Engineer: The target is a tetratricopeptide repeat-containing protein from Actinomycetes: MSEHHSDWCLRCGHNHRHGPTGDLSGAIPLFEQTLSDTVRVLSEDHPDTLTARNNLACAYQSAGDLNQAIPLFEQTLSDTVQVLGKVHPLTKAVRCAHVAACAQRAVDGPKMM

The starting design is an 87-residue minibinder: MSFPDKPLSEMTPAERLEYIDKKRVRKQLELSNDLLEFYYEARASGGGSAEFLKQVRKFKDWWEEDRKERKELERELEEEEEEEEED

In silico complex, binder last:
């Protein structure tokens, strides 16, 4: 099946205008704690740890905190490529979420050149 | 490749802690995945924040209980080490 140029990534919330921020902001500590626990028990490179990092970045993005979400997506994408490879389903999911987050930031306003 | 683990009754306390930690962390991760999915569905349908907050509380309650159980297992391991040192 050829690339489907969808208007948005439903799970990443890319296509919605920013609603009230903060729906996930109260839950962010739970995602942070999950990442901390997976790092402690499974190591930084374990695939489940990388999933936990992607979840946290998605939570930051959904809460509107792109300053935290985008660097975390970038680091996680780099690590998933190195550990799991470019075609691994998690690597693809992180890449999709990272693209969506960057597109969201561009709508808010470009960075100064 | 993994193969079946030995029974818990044949594990040392340290092996049991590691096995239990991995199982609990996997469950914790499943809960975080579910929470995100519930949020996306609620946002797409215009669902209520109250129901989402209930799910957040359920996850937090589970984590607090799991943390208590883990600390108890750590204490049991420390007690076994002290018994080996001598009374």
């Amino acid at each position: 099946m050829s690339e489907h140029h969808s208007d948005w990534c439903l799970r990443c919330g890319h296509n919605h205008r920013h609603g009230p921020t903060g729906d996930l902001s109260g839950a962010i500590p739970l995602f942070e704690q999950t990442l901390s626990d997976t790092v402690r028990v499974l190591s930084e490179d374990h695939p489940d740890t990388l999933t936990a990092r992607n979840n946290l970045a998605c939570a930051y993005q959904s809460a509107g905190d792109l300053n935290q979400a985008i660097p975390l997506f970038e680091q996680t994408l780099s690590d998933t490529v190195q550990v799991l490879g470019k075609v691994h389903p998690l690597t693809k999911a992180v890449r999709c979420a990272h693209v969506a987050a960057c597109a969201q930031r561009a709508v808010d306003g470009p960075k100064m050149m | 490749m993994s193969f079946p683990d030995k029974p818990l009754s044949e594990m040392t306390p340290a092996e049991r802690l590691e096995y239990i930690d991995k199982k609990r962390v996997r469950k914790q991760l499943e809960l975080s995945n579910d929470l995100l999915e519930f949020y996306y569905e609620a946002r797409a349908s215009g669902g209520g924040s109250a129901e989402f907050l209930k799910q957040v509380r359920k996850f937090k309650d589970w984590w607090e209980e799991d943390r208590k159980e883990r600390k108890e297992l750590e204490r049991e391991l420390e007690e076994e080490e002290e018994e080996e040192e001598e009374d």

Where do they meet?

Analyst: Every structure and effect here is a computed prediction, with no binding measurements behind it. The binder's first helix lays V25, L29, L35, L36 and Y39 along a largely nonpolar strip running from target V41 past F31 to L24. Binder S32 and N33 hydrogen-bond to target N55, and the second helix covers target A27 and L30.

Engineer: Each step edits the best binder so far, the parent sequence. What do S32K and R43P do?

Analyst: S32 rests on target F31 beside its bond to target N55, while R43 grazes target R17, H18, G19 and S62. The pair is predicted to impair binding severely. No reliable pose emerges. Lysine may crowd the serine's site, and proline may break the helix.

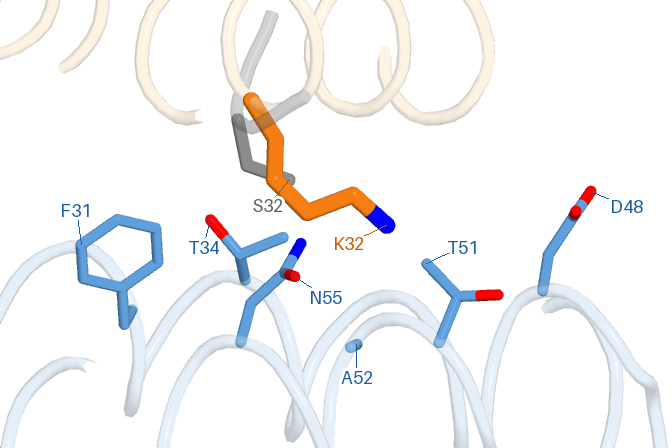
S32K near target F31 and N55, with the old side chain gray, the new one orange and target residues blue. The close-ups each come from a single predicted structure, whose polar contacts are dashed; a bond that most other predictions lack is treated as absent in the text.

Engineer: What about L36Y with F59E?

Analyst: L36 sits against target F31, N55 and C58, and F59 covers target L30. The modelled interface deteriorates sharply, leaving the binder without a dependable placement. Tyrosine could be too bulky, and glutamate would put charge against a leucine.

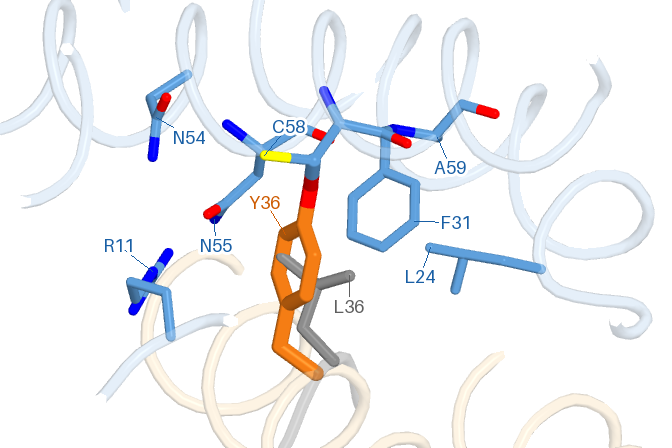
L36Y beside target F31, N55 and C58.

Engineer: And F59E paired with V25F?

Analyst: V25 nestles among target D37, T38, V41 and L42, while F59 lies on target L30. Again binding is predicted to be greatly impaired, with no trustworthy pose. The repeated glutamate is suspect, though both of its partners add bulk that could do harm independently.

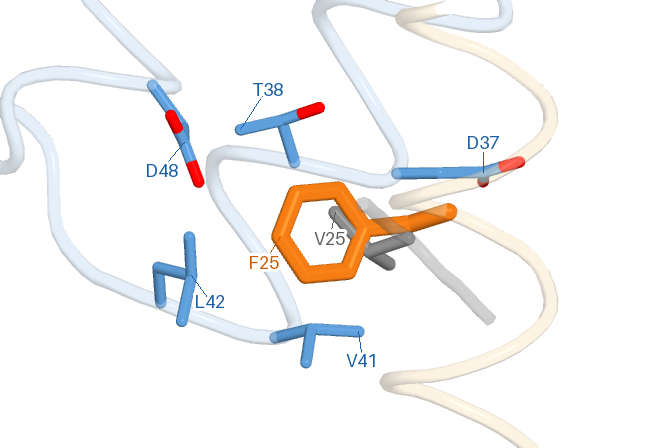
V25F among target D37, T38, V41 and L42.

Engineer: How do L36S and K60L fare?

Analyst: L36 contacts target F31, N55 and C58, and K60 leans on target L30. The modelled interface deteriorates badly. The binder shifts, and its Y39 gains a hydrogen bond to target S62. L60 keeps the lysine's contact, but S36 only brushes target F31 and N55, so lost nonpolar packing is the likelier cause.

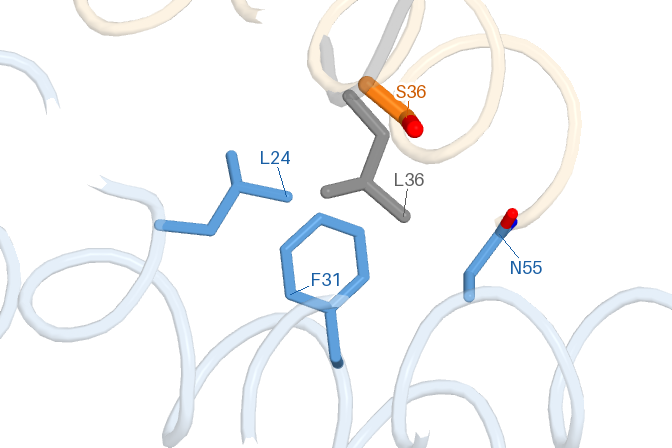
L36S near target L24, F31 and N55, with the old binder overlaid on the new pose.

Engineer: What follows from L29M and R70P?

Analyst: L29 fits against target D48, T51 and A52, and R70 lies near the like-charged target R40. These edits are predicted to impair binding. In a shifted pose, M29 meets target T38, T51 and A52, and P70 has no lasting contact. The longer side chain may displace the binder, or proline may distort the second helix.

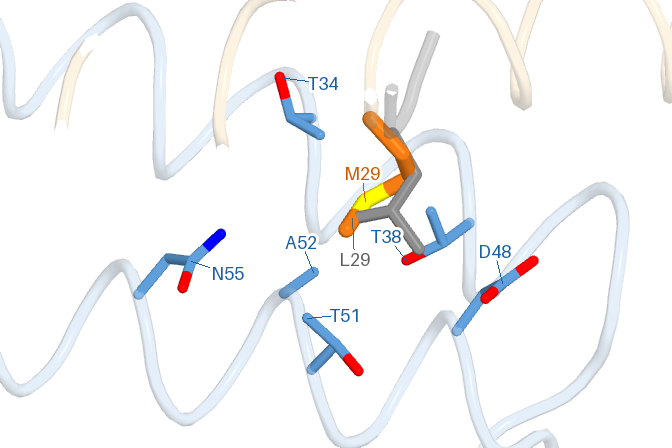
L29M beside target T38, D48, T51 and A52.

Engineer: What happens with Q28L and Y40Q?

Analyst: Q28 hydrogen-bonds to target T34 and D37, whereas Y40 only skims target C58 and S62. The modelled interface deteriorates. L28 still touches target D37 but cannot make those bonds, a plausible cost, and Q40 has no stable contact.

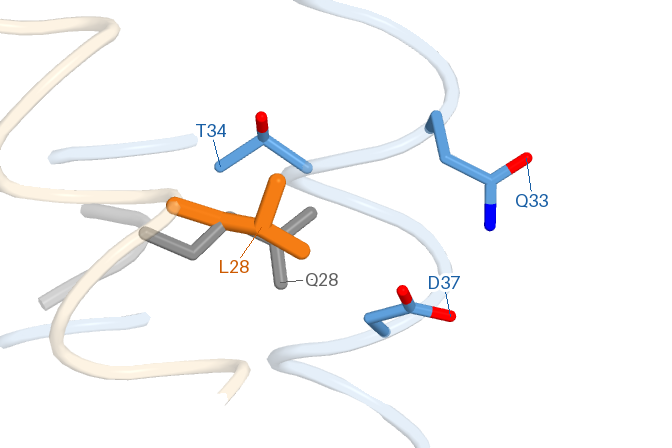
Q28L near target Q33, T34 and D37.

Engineer: And S49Y with W63Q?

Analyst: S49 has no regular partner, while W63 lies against target Q33 and hydrogen-bonds to target D37. This step is predicted to improve binding, so both edits enter the parent sequence. Y49 reaches target T21 and G22. Q63 contacts target L30 and Q33 and bonds to that leucine's backbone. Either gain could outweigh a new approach between binder D66 and the like-charged target D37.

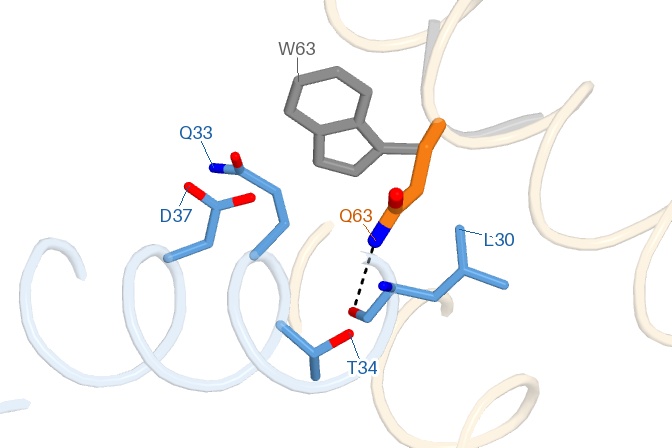
W63Q beside target L30, Q33, T34 and D37.

Engineer: On that parent sequence, what do Q28L and Y39M do?

Analyst: Q28 touches target T34 and bonds to target D37, and Y39 rests on target L24 and S62. Predicted binding is about unchanged. M39 adds target A27, F31 and A59, while L28 touches target D37 without the bond. The pose moves, giving binder R24 a salt bridge to target D37 and parting Q63 from target L30. Gains and losses may cancel, and neither edit is kept.

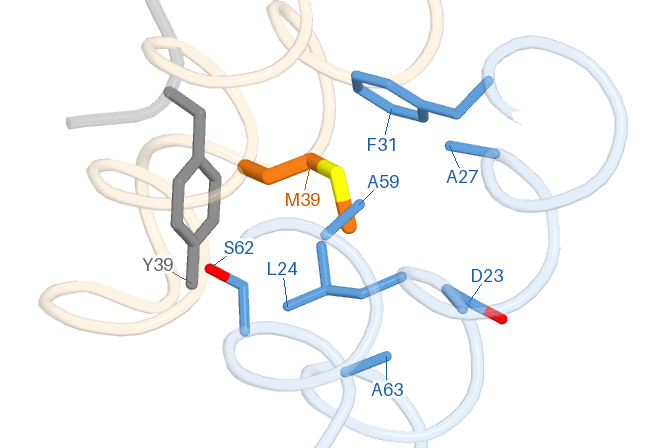
Y39M among target L24, A27, F31, A59 and S62.

Engineer: What about Y39G with L53F?

Analyst: Y39 spans target L24 and S62, and L53 has no consistent contact. Here the modelled interface deteriorates. G39 merely grazes target T21, and F53 reaches target D23. That new contact probably cannot repay the loss of a whole side chain, and glycine also tends to loosen helices.

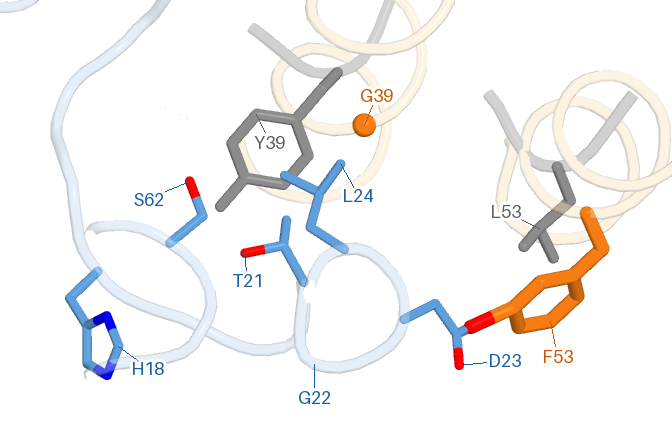
Y39G and L53F near target T21, D23, L24 and S62.

Engineer: How do N33M and E41Q compare?

Analyst: N33 hydrogen-bonds to target N55, while E41 has no steady partner. The modelled interface holds level, and the parent sequence stays. M33 only brushes target T51 and N55, and Q41 remains unengaged, suggesting that this hydrogen bond is dispensable.

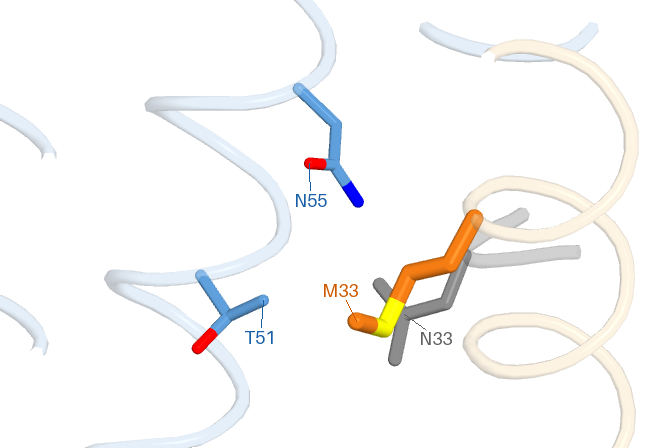
N33M beside target T51 and N55.

Engineer: And L29V with N33H?

Analyst: L29 meets target D48, T51 and A52, next to N33's bond with target N55. Predicted binding hardly changes, so neither is adopted. V29 retains only target T51, H33 skims target N55, and binder L36 picks up target A59. A smaller nonpolar residue seems tolerable at 29.

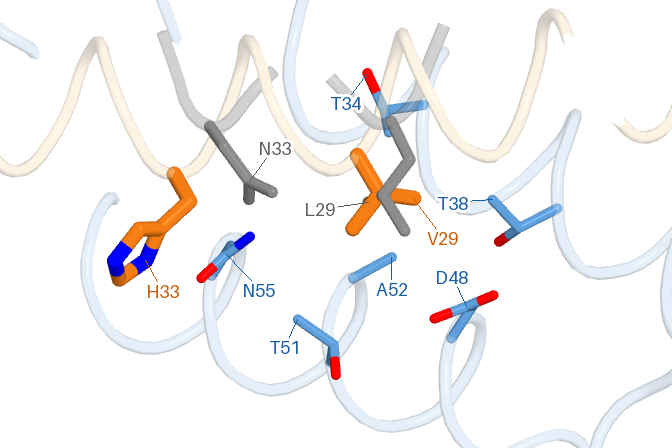
L29V and N33H near target D48, T51, A52 and N55.

Engineer: What do S32G and L35R bring?

Analyst: Both original residues lie against target F31, and S32 also bonds to target N55. The combination is predicted to impair binding drastically. With no credible pose, the cause is uncertain, but glycine removes the bonding hydroxyl and arginine brings a long, charged side chain into a nonpolar patch.

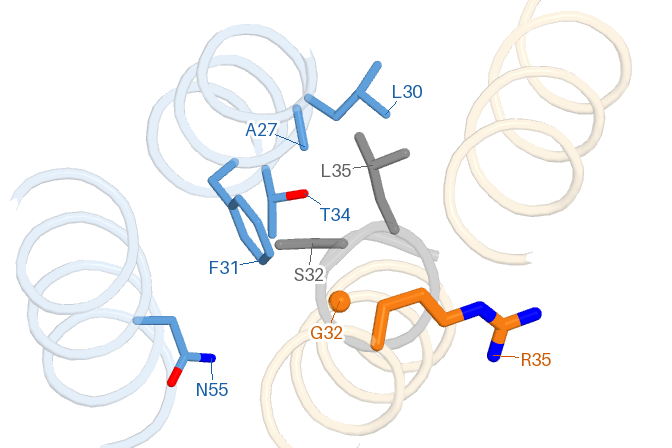
S32G and L35R around target L30, F31 and N55.

Engineer: What about N33A and L35Y?

Analyst: N33 bonds to target N55, and L35 touches target F31. The modelled interface deteriorates greatly. A33 scarcely reaches target N55. Y35 contacts target L24, A27 and F31 and bonds to the backbone of target D23, yet binder Q63 loses its backbone bond and its contact with target Q33. Since other replacements of N33 are tolerated, the bulky tyrosine is the likelier culprit, perhaps unseating the second helix.

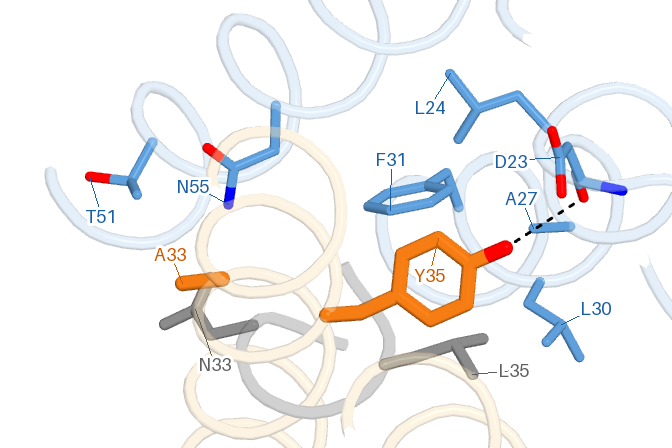
L35Y and N33A near target D23, L24, A27, F31 and N55.

Engineer: How does F59S with Q63I turn out?

Analyst: F59 and Q63 both cover target L30, with Q63 also bonding to its backbone and touching target Q33. Together the edits are predicted to impair binding. Both replacements make only glancing contact with target L30, so the second helix probably loses grip there.

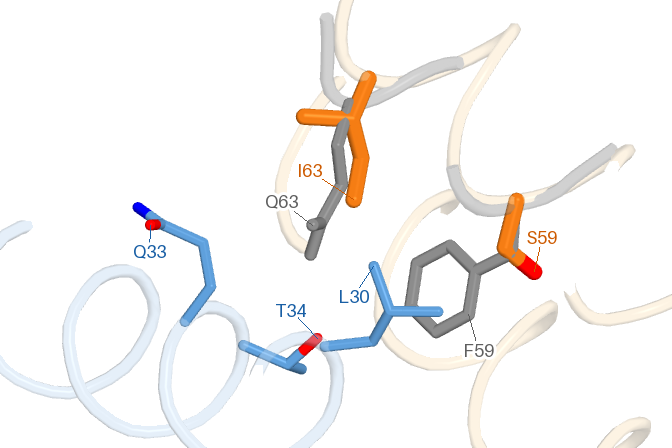
Q63I and F59S beside target L30, Q33 and T34.

Engineer: And N33L with F59L?

Analyst: N33 supplies a bond to target N55, and F59 a contact with target L30. The modelled interface is about as good as before, and the parent sequence stands. L33 settles against target T51 and N55, L59 still covers target L30, and binder R70 meets target R40. Position 59 apparently needs nonpolar bulk more than an aromatic ring.

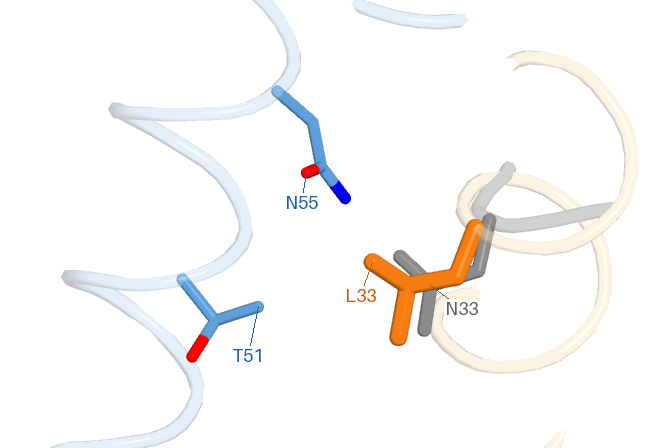
N33L next to target T51 and N55.

Engineer: What comes of K22L and Y39M?

Analyst: K22 leans on target V41, and Y39 on target L24 and S62. The modelled interface improves, and both edits join the parent sequence. L22 only grazes target V41 and L42, while M39 fits among target L24, A27, F31, A59 and S62. Binder L36, R43 and Y49 gain contacts with target A59, S62 and D23, respectively. Flexible methionine probably fills this hollow better than tyrosine, though K22L may contribute.

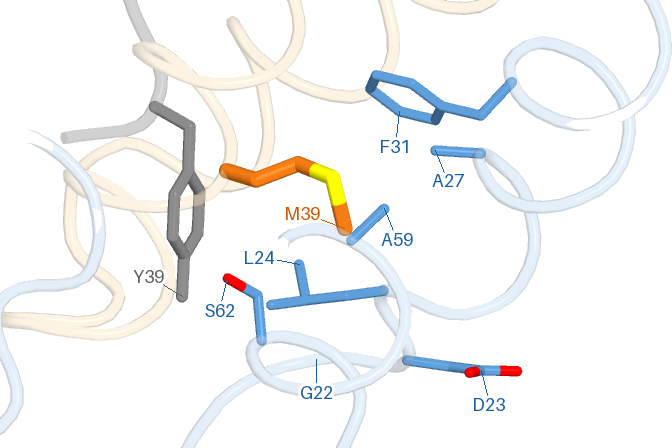
Y39M with target L24, A27, F31, A59 and S62.

Engineer: From there, what do L29F and A44N do?

Analyst: L29 sits on target D48, T51 and A52, and A44 has no persistent contact. Binding is predicted to be impaired. F29 keeps the same neighbours and N44 gains none, but binder R26 loses a salt bridge to target D48, Q63 a bond to target T34, and V25 its contact with target D37. The larger ring may wedge the surfaces apart.

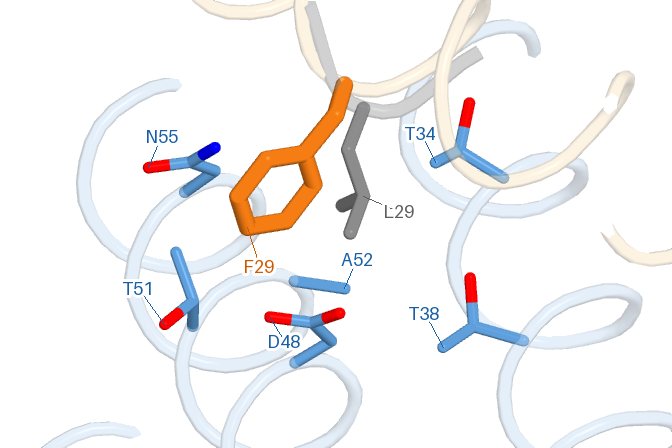
L29F against target D48, T51 and A52.

Engineer: What about Y40Q with V56A?

Analyst: Y40 skims target C58 and S62, and V56 rests on target A27 and L30. Predicted binding stays much the same, and neither is retained. Q40 keeps those faint contacts, A56 meets target L10, and binder R57 reaches target W8, so new contacts may offset lost ones. Tolerance of Y40Q here also points toward Q28L as the cost in their earlier pairing.

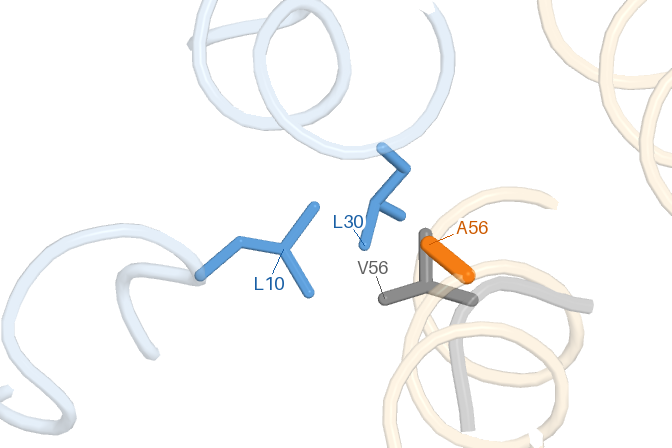
V56A near target L10 and L30, with the old binder overlaid on the new pose.

Engineer: And G46E with G47A?

Analyst: Both glycines lie in the binder's loop, where only G46 brushes target P20. The modelled interface is essentially unaltered, and the parent sequence stays. Neither new residue holds a contact, which may explain the indifference.

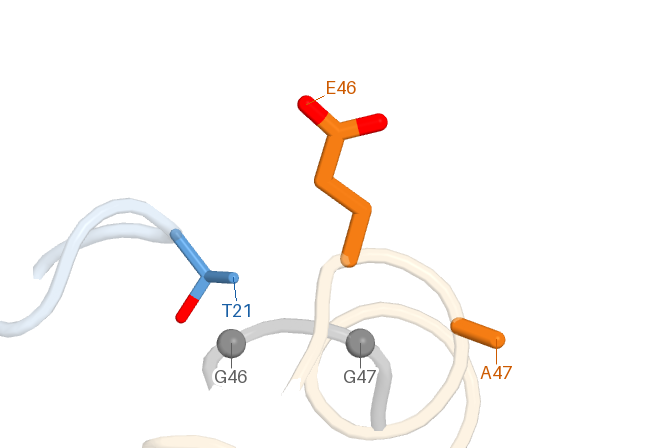
G46E and G47A near target T21, with the old binder overlaid on the new pose.

Engineer: Which design comes out best overall?

Analyst: The one carrying K22L, Y39M, S49Y and W63Q: MSFPDKPLSEMTPAERLEYIDLKRVRKQLELSNDLLEFMYEARASGGGYAEFLKQVRKFKDWQEEDRKERKELERELEEEEEEEEED

Its interface is confidently modelled, and together the edits are predicted to improve binding greatly over the start.

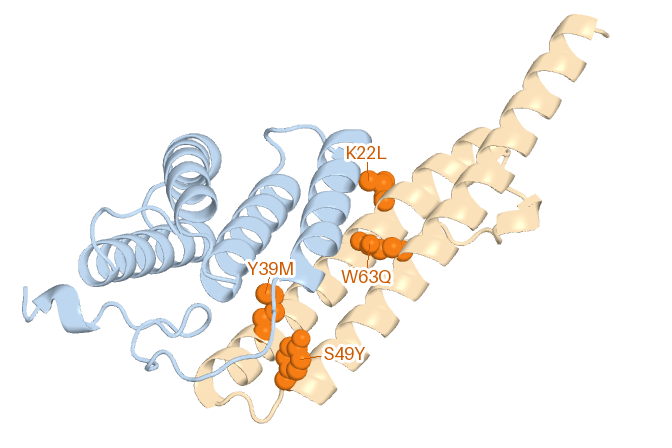
The final complex, with the target pale blue, the binder pale orange, and K22L, Y39M, S49Y and W63Q as orange spheres.

Engineer: So what does this target want from a binder?

Analyst: The predictions favor moderately sized nonpolar side chains along the first helix: V25 by target V41, L29 by target A52, and L35, L36 and M39 around target F31. Polar partners accompany them, with Q28 bonding to target D37, small S32 to target N55, and binder D21 and R26 forming salt bridges with target R40 and D48. On the second helix, they favor phenylalanine or leucine at 59 over target L30, glutamine at 63 bonding to its backbone, and tyrosine at 49 against the target's loop. Binder positions 33, 40, 41, 46 and 47 look more forgiving.

Because the edits come in pairs, individual preferences remain inferences. Still, the predictions disfavor aromatic bulk at binder 25, 29, 35 or 36, charge at 32, 35 or 59, very small residues at 36, 39 or 59, and proline within either helix.